# Side-chain requirements of a minibinder against an MmcQ/YjbR family protein

A site that mixes aromatic, small polar and charged residues poses a chemical problem: a binder must cover the nonpolar surface while leaving polar groups with partners or access to water. The MmcQ/YjbR family DNA-binding protein from Actinocatenispora presented such a site to a 65-residue minibinder. All structures and outcomes described here were computed, and none was tested by experiment.

Target sequence: MAGATFEQVRGIALGLPGAEEVSTWGTETVFQVGGKMFAVAAPDEPHATVKSTPDEQASLVARDPDTYAVAPTTGRFGWVRVELARVDPAALRALLVAAWRAAAPRRLTTGYDTEPT

Starting binder sequence: QPADSTFYEIAVFDEDARSVGRLRVSPSFTNFAEERLRRAVFREFPGLPRDKDYIYFVFPQRERR

In silico complex, binder last:
Amino acid sequence: MAGATFEQVRGIALGLPGAEEVSTWGTETVFQVGGKMFAVAAPDEPHATVKSTPDEQASLVARDPDTYAVAPTTGRFGWVRVELARVDPAALRALLVAAWRAAAPRRLTTGYDTEPT
Amino acid sequence: QPADSTFYEIAVFDEDARSVGRLRVSPSFTNFAEERLRRAVFREFPGLPRDKDYIYFVFPQRERR
Repeated sequence: MAGATFEQVRGIALGLPGAEEVSTWGTETVFQVGGKMFAVAAPDEPHATVKSTPDEQASLVARDPDTYAVAPTTGRFGWVRVELARVDPAALRALLVAAWRAAAPRRLTTGYDTEPT
Repeated sequence: QPADSTFYEIAVFDEDARSVGRLRVSPSFTNFAEERLRRAVFREFPGLPRDKDYIYFVFPQRERR
């Protein structure tokens, strides 16, 4: 069975260059880079909200509406609500990397994208 | 705040996803249409530029385990 956890979201997000976590007034953790948020999750919530684009959001929801939804209140900016119990972990990682890339300063994304072998 | 399930936190970000502020609204605030969120935010932060879009995250403060 596919699936991921809050700890996997947190581990992936904090492994990205310059990424930081910030707590809300509740139990949510906001992941940000360069002062810009790119994902939100909570240890006791079944979903994470991840920054994407309106086109990618529509594509994900069309392909797998049980896993991906338009994020409440942030949907027109392309944020996606991800059901963690259903998401493929590799797909989750790809979404988090893309979210980080959209938020990160160019110096971090250039180095990440052109990392030598 | 002693009543865990009796409010929502609205976290407000600008178009660049930078934090602008946050506020609490009562649980009777059950319509989270962007226009309603925007009105509540400008009432709390009247100095914010009105010609900009903002991103609103609504964090329901559910009853704790």

Each candidate was made from, and compared with, the best design so far, termed the working design. All changes refer to the binder.

## The binder's helix, strands and connecting loops

Incorporating E34D was predicted to leave affinity about the same. The change shortened an acidic side chain in the binder's helix, but neither the starting design nor this candidate could be placed reliably on the target. It was not kept.

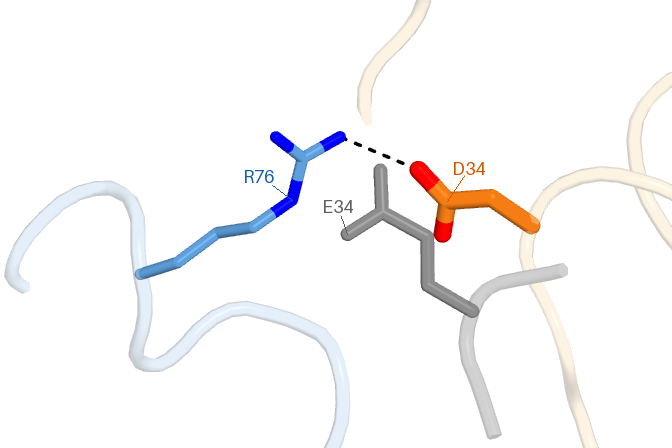
E34D is shown near target Arg76, with the old side chain in gray, the new one in orange and target residues in blue. Throughout, dashed lines are the polar contacts of just the one model drawn; the text goes by what most predictions agree on, which may be fewer bonds.

The expected effect of E9D/L23D/E34R/D53I on affinity was detrimental. These changes redistributed charge across the first two strands, the helix and a loop. With the binding mode still unresolved, no contact could explain the decline, and the set was dropped.

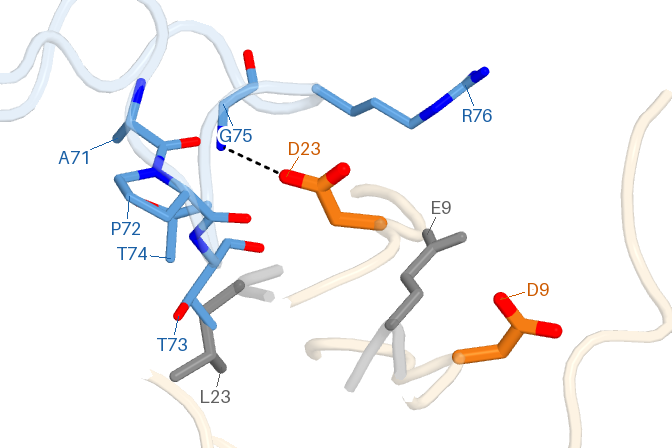
E9D and L23D are shown near target Ala71 to Arg76, with the old binder laid onto the new pose.

When the binder carried D53S, its predicted affinity held steady. Removing this loop charge left the binding mode uncertain, and the starting sequence remained the working design.

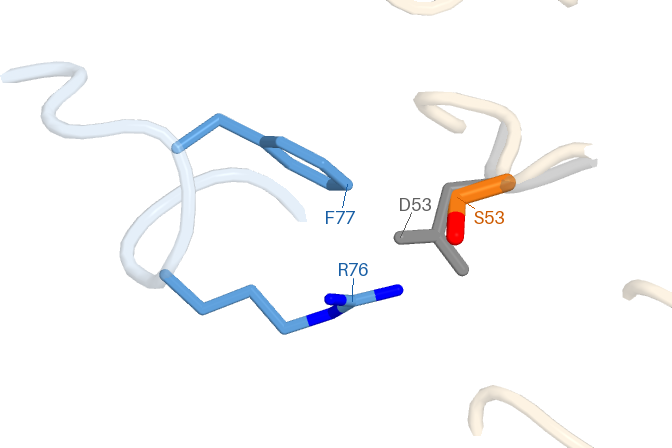
D53S is shown beside target Arg76 and Phe77.

Incorporating A11G was predicted to boost affinity, and this candidate became the working design. The binder now adopted a credible pose, although its Gly11, in the first strand, made no persistent contact with the target. The benefit was presumably indirect: removing a methyl group may have let the sheet or neighboring side chains settle differently.

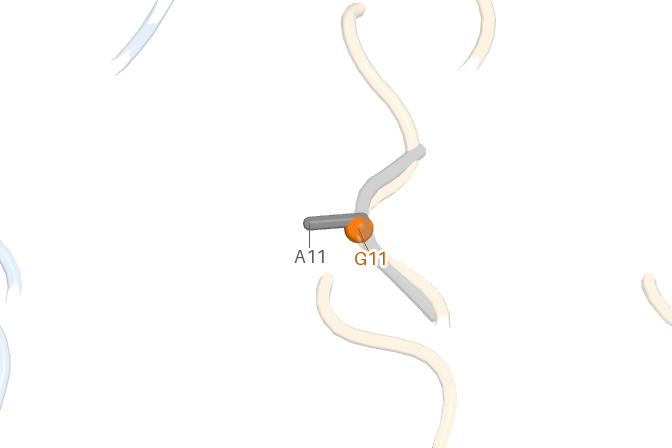
A11G is shown with no target residue close enough to be drawn.

## The sheet face and its adjoining loop

The modelled effect of R22S/Y54V/F57S on affinity was strongly detrimental, and the set was rejected. Binder Arg22 had rested against target Trp25, and binder Tyr54 had grazed target Arg76 and Phe77. Binder Phe57 had nestled among target Met37, Val40, Thr49, Thr74 and Trp79. With smaller side chains, no reliable pose remained. Withdrawing a phenyl ring from that largely nonpolar patch was a plausible cause, but it was not tested separately.

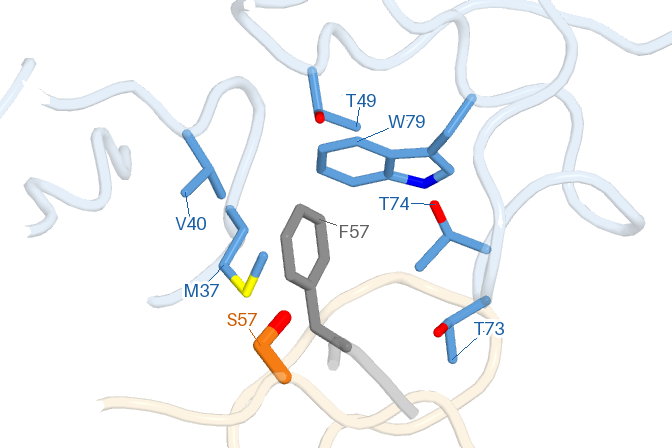
F57S is shown among target Met37, Val40, Thr49, Thr73, Thr74 and Trp79.

When the binder carried Y56L, its predicted affinity rose, and the change was kept. This third-strand position made a backbone hydrogen bond to target Thr73 with either side chain, so the differences lay elsewhere. Binder Phe13 now met target Trp25, and binder Arg22 gained hydrogen bonding to target Thr24, including its backbone. Binder Glu9 lost its packing against both target residues and its hydrogen bond to the Trp25 backbone. Leucine may therefore have helped by reseating the sheet.

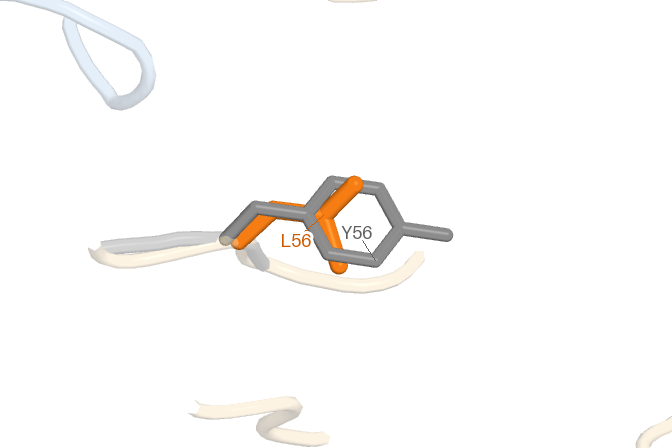
Y56L is shown with no target residue within drawing distance.

Incorporating R18N was predicted to reduce affinity sharply. Arg18, in a binder loop, had lain against target Lys36 despite their like charges, whereas asparagine left the complex unresolved. Contact between the long hydrocarbon segments of arginine and lysine may have outweighed the repulsion between their tips. Arginine was retained.

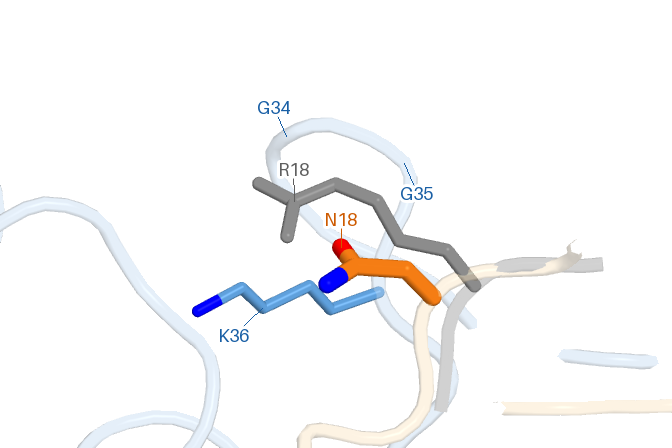
R18N is shown beside target Gly34, Gly35 and Lys36.

The expected effect of I55Q on affinity was beneficial, and it was carried forward. In the binder's third strand, isoleucine had contacted target Thr74 and Phe77. Glutamine kept the Phe77 contact and added a hydrogen bond to target Trp79, while binder Phe57 lost contact with target Val40 and Thr49. An amide can partner an indole NH as a hydrocarbon cannot, which probably compensated for the lost packing.

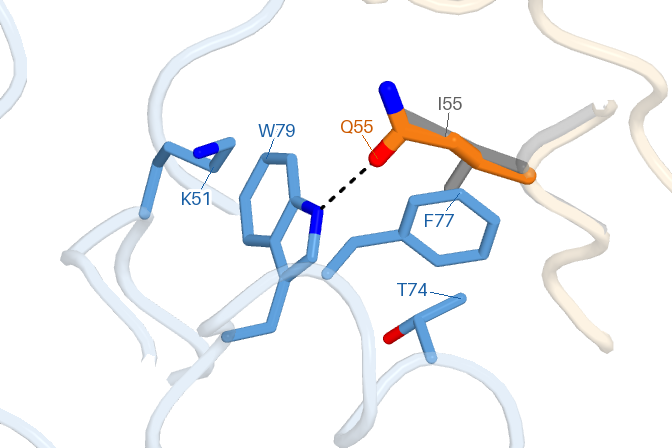
I55Q is shown with target Lys51, Thr74, Phe77 and Trp79.

## Around the target's Trp25 loop

When the binder carried Q1S/E9L/S19N/R39E, its computed affinity rose, and all four changes entered the working design. Binder Leu9, in the first strand, and Asn19, in a loop, settled against target Trp25, which their predecessors had only brushed. Binder positions 1 and 39 had no lasting target contact before or after. Binder Phe59 also reached target Val40, while binder Arg62 left target Thr27. Fuller coverage of the indole may have helped, but no single change could be credited.

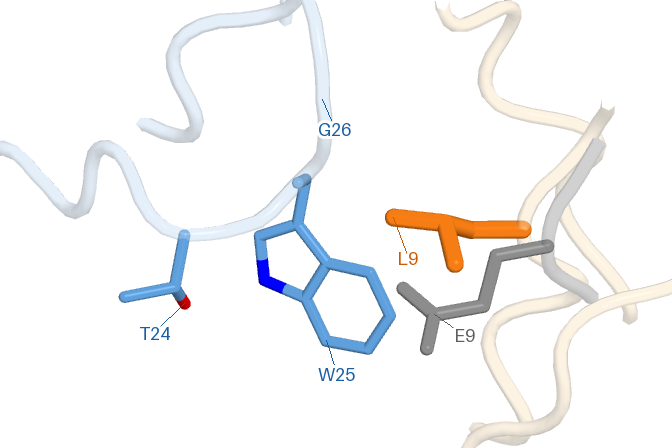
E9L is shown beside target Thr24, Trp25 and Gly26.

Incorporating P60I was not predicted to alter affinity appreciably, so proline stayed. The backbone of this third-strand residue remained hydrogen-bonded to target Thr27. Packing against target Glu28 disappeared, while binder Arg62 regained contact with Thr27. The backbone apparently mattered more here than the choice between these side chains.

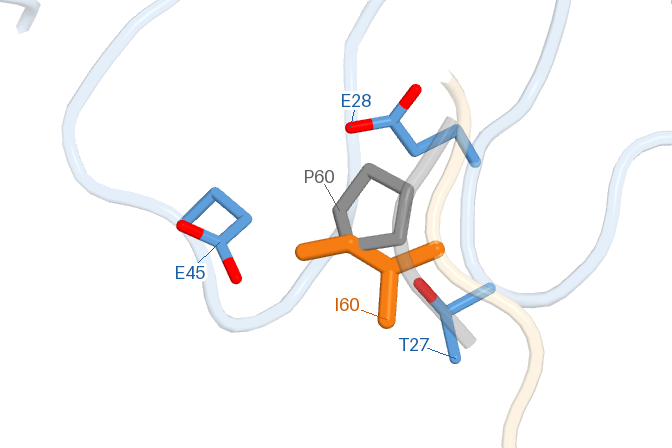
P60I is shown with target Thr27, Glu28 and Glu45.

The predicted effect of R22Q/E34I/V58A on affinity was detrimental, and the set was discarded. Binder Gln22 still touched target Trp25 but lacked arginine's packing and hydrogen bond at target Thr24. Binder Ile34 could not preserve glutamate's salt bridge to target Arg76, and binder position 58 remained marginal to the interface. Binder Leu37, Phe59 and Gln61 also lost packing against target Thr73, Val40 and Gly26, respectively. The missing polar interactions offered a likely explanation, although their contributions could not be separated.

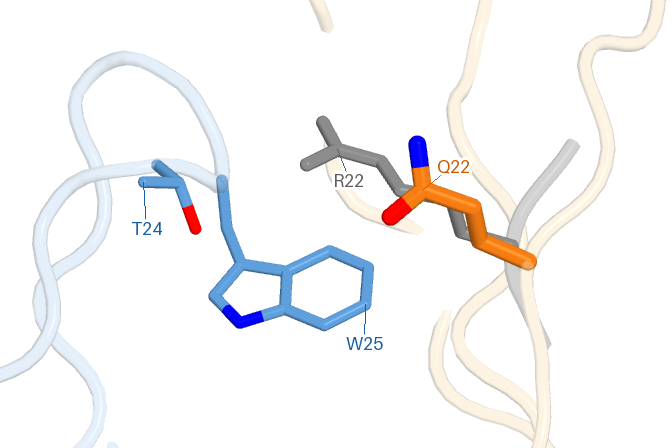
R22Q is shown beside target Thr24 and Trp25.

## The periphery and the loop contacts

When the binder carried F45L, its expected affinity was essentially unchanged. Neither side chain at this loop position engaged the target consistently, and the change was not adopted.

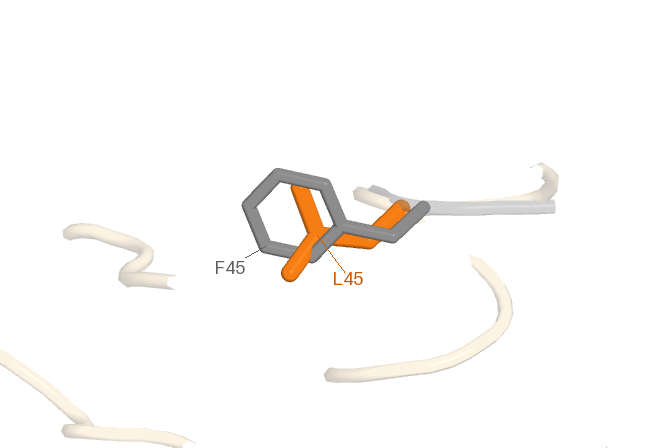
F45L is shown with no target residue near enough to appear.

Incorporating L9E was predicted to make little difference to affinity, and leucine remained. The restored glutamate only skimmed target Thr24 and Trp25, while binder Phe59 and Gln61 lost packing against target Val40 and Gly26, respectively. This tolerance suggested that binder Leu9 alone did not account for the earlier gain from Q1S/E9L/S19N/R39E.

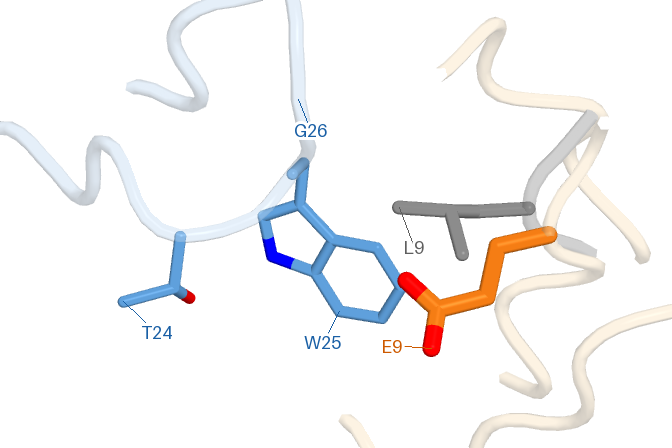
L9E is shown with target Thr24, Trp25 and Gly26.

The computed effect of L9Q/D16W/R18Q/P60Y on affinity was detrimental, and none of the changes was kept. Binder Gln9 still met target Trp25, and binder Trp16 and Gln18 preserved contact with target Lys36. Gln18 removed the like-charge pairing but lost the hydrogen bond that arginine by then made to the backbone of target Gly34. Binder Tyr60 hydrogen-bonded through its backbone to target Thr27 and Glu28, but lost the main-chain pairing with Thr27 and the packing against Glu28. Any of these losses could have contributed.

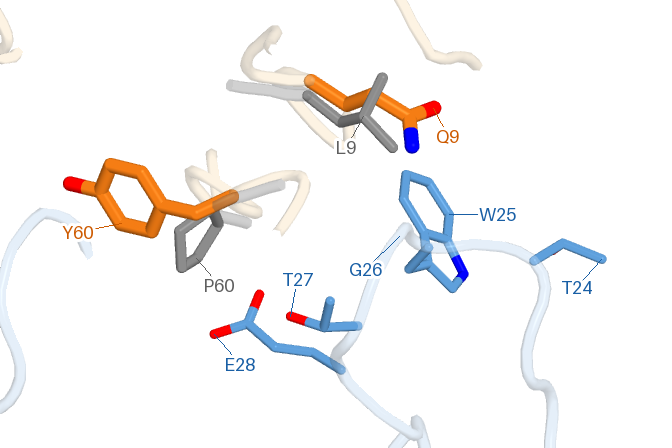
P60Y and L9Q are shown along target Thr24 to Glu28.

When the binder carried R18W, its predicted affinity fell steeply, and the change was rejected. Arginine's contacts with target Gly34 and Lys36 gave way to an undefined binding mode. Together with the asparagine and glutamine candidates, this suggested that the position favored a long, flexible hydrogen-bond donor, for which aromatic bulk was no substitute.

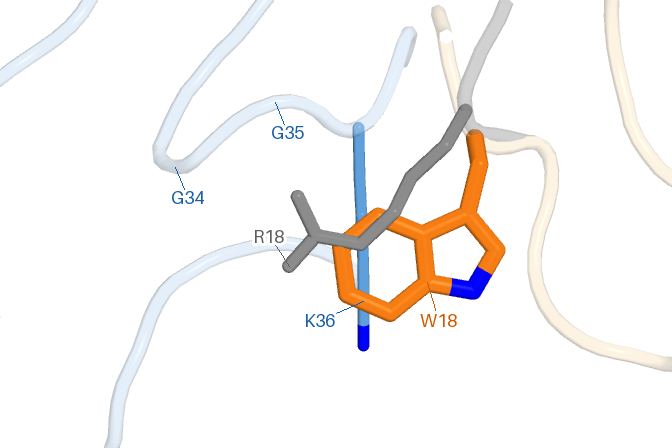
R18W is shown near target Gly34, Gly35 and Lys36.

Incorporating A17S/A40V/Q61A was predicted to boost affinity, and the set was kept. In the binder's loop, Ser17 preserved alanine's packing and main-chain hydrogen bond with target Met37. Binder position 40, in the helix, still had no stable target contact. In the third strand, binder Ala61 gave up glutamine's hydrogen bond to the backbone of target Gly26 and only grazed that loop. These contacts did not explain the gain.

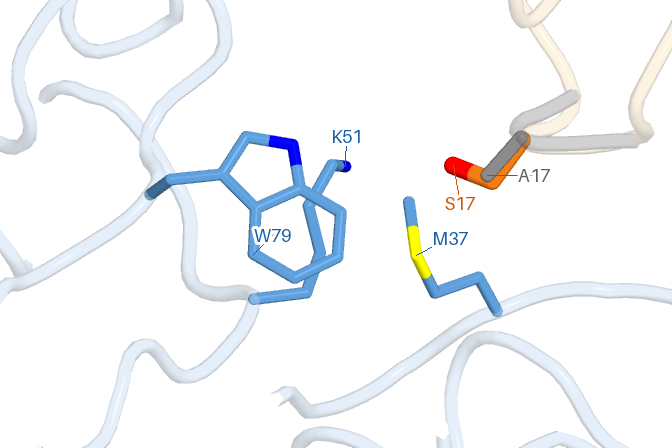
A17S is shown with target Met37, Lys51 and Trp79.

## The assembled interface

That candidate was the best overall, with a confidently modelled interface and a far better predicted affinity than the starting design. It carried Q1S/E9L/A11G/A17S/S19N/R39E/A40V/I55Q/Y56L/Q61A.

Final binder sequence: SPADSTFYLIGVFDEDSRNVGRLRVSPSFTNFAEERLREVVFREFPGLPRDKDYQLFVFPARERR

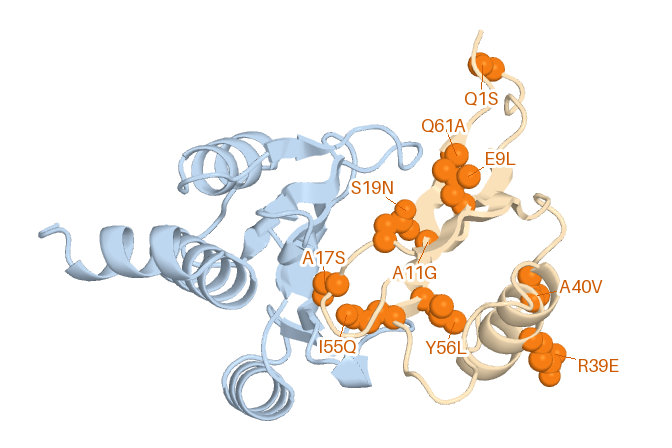
The final complex is shown with the target in pale blue, the binder in pale orange and side chains that differ from the start as orange spheres.

The predictions favored a binder sheet that laid aromatic side chains on the target's nonpolar surface. Binder Phe57 covered target Met37, Thr74 and Trp79, while binder Phe13 and Phe59 joined Leu9 and Asn19 around target Trp25. Glycine at binder position 11 and leucine at 56 each helped, probably by influencing how the sheet sat.

Around this core, the clearest preferences were for arginine at binder position 18, against target Gly34 and Lys36, and glutamine at 55, hydrogen-bonded to target Trp79. The favored interface also paired binder Arg22 with target Thr24, and binder Glu34 and Asp53 with target Arg76, although these residues were never changed singly in a well-defined complex. The binder backbone at positions 17, 56 and 60 bonded to target Met37, Thr73 and Thr27, respectively.

The predictions argued against replacing binder Arg18 merely because it lay near a positive charge. Less specifically, they disfavored combinations that shrank binder Phe57 or Arg22, removed the acid at position 34, or disturbed the main-chain pairing at position 60.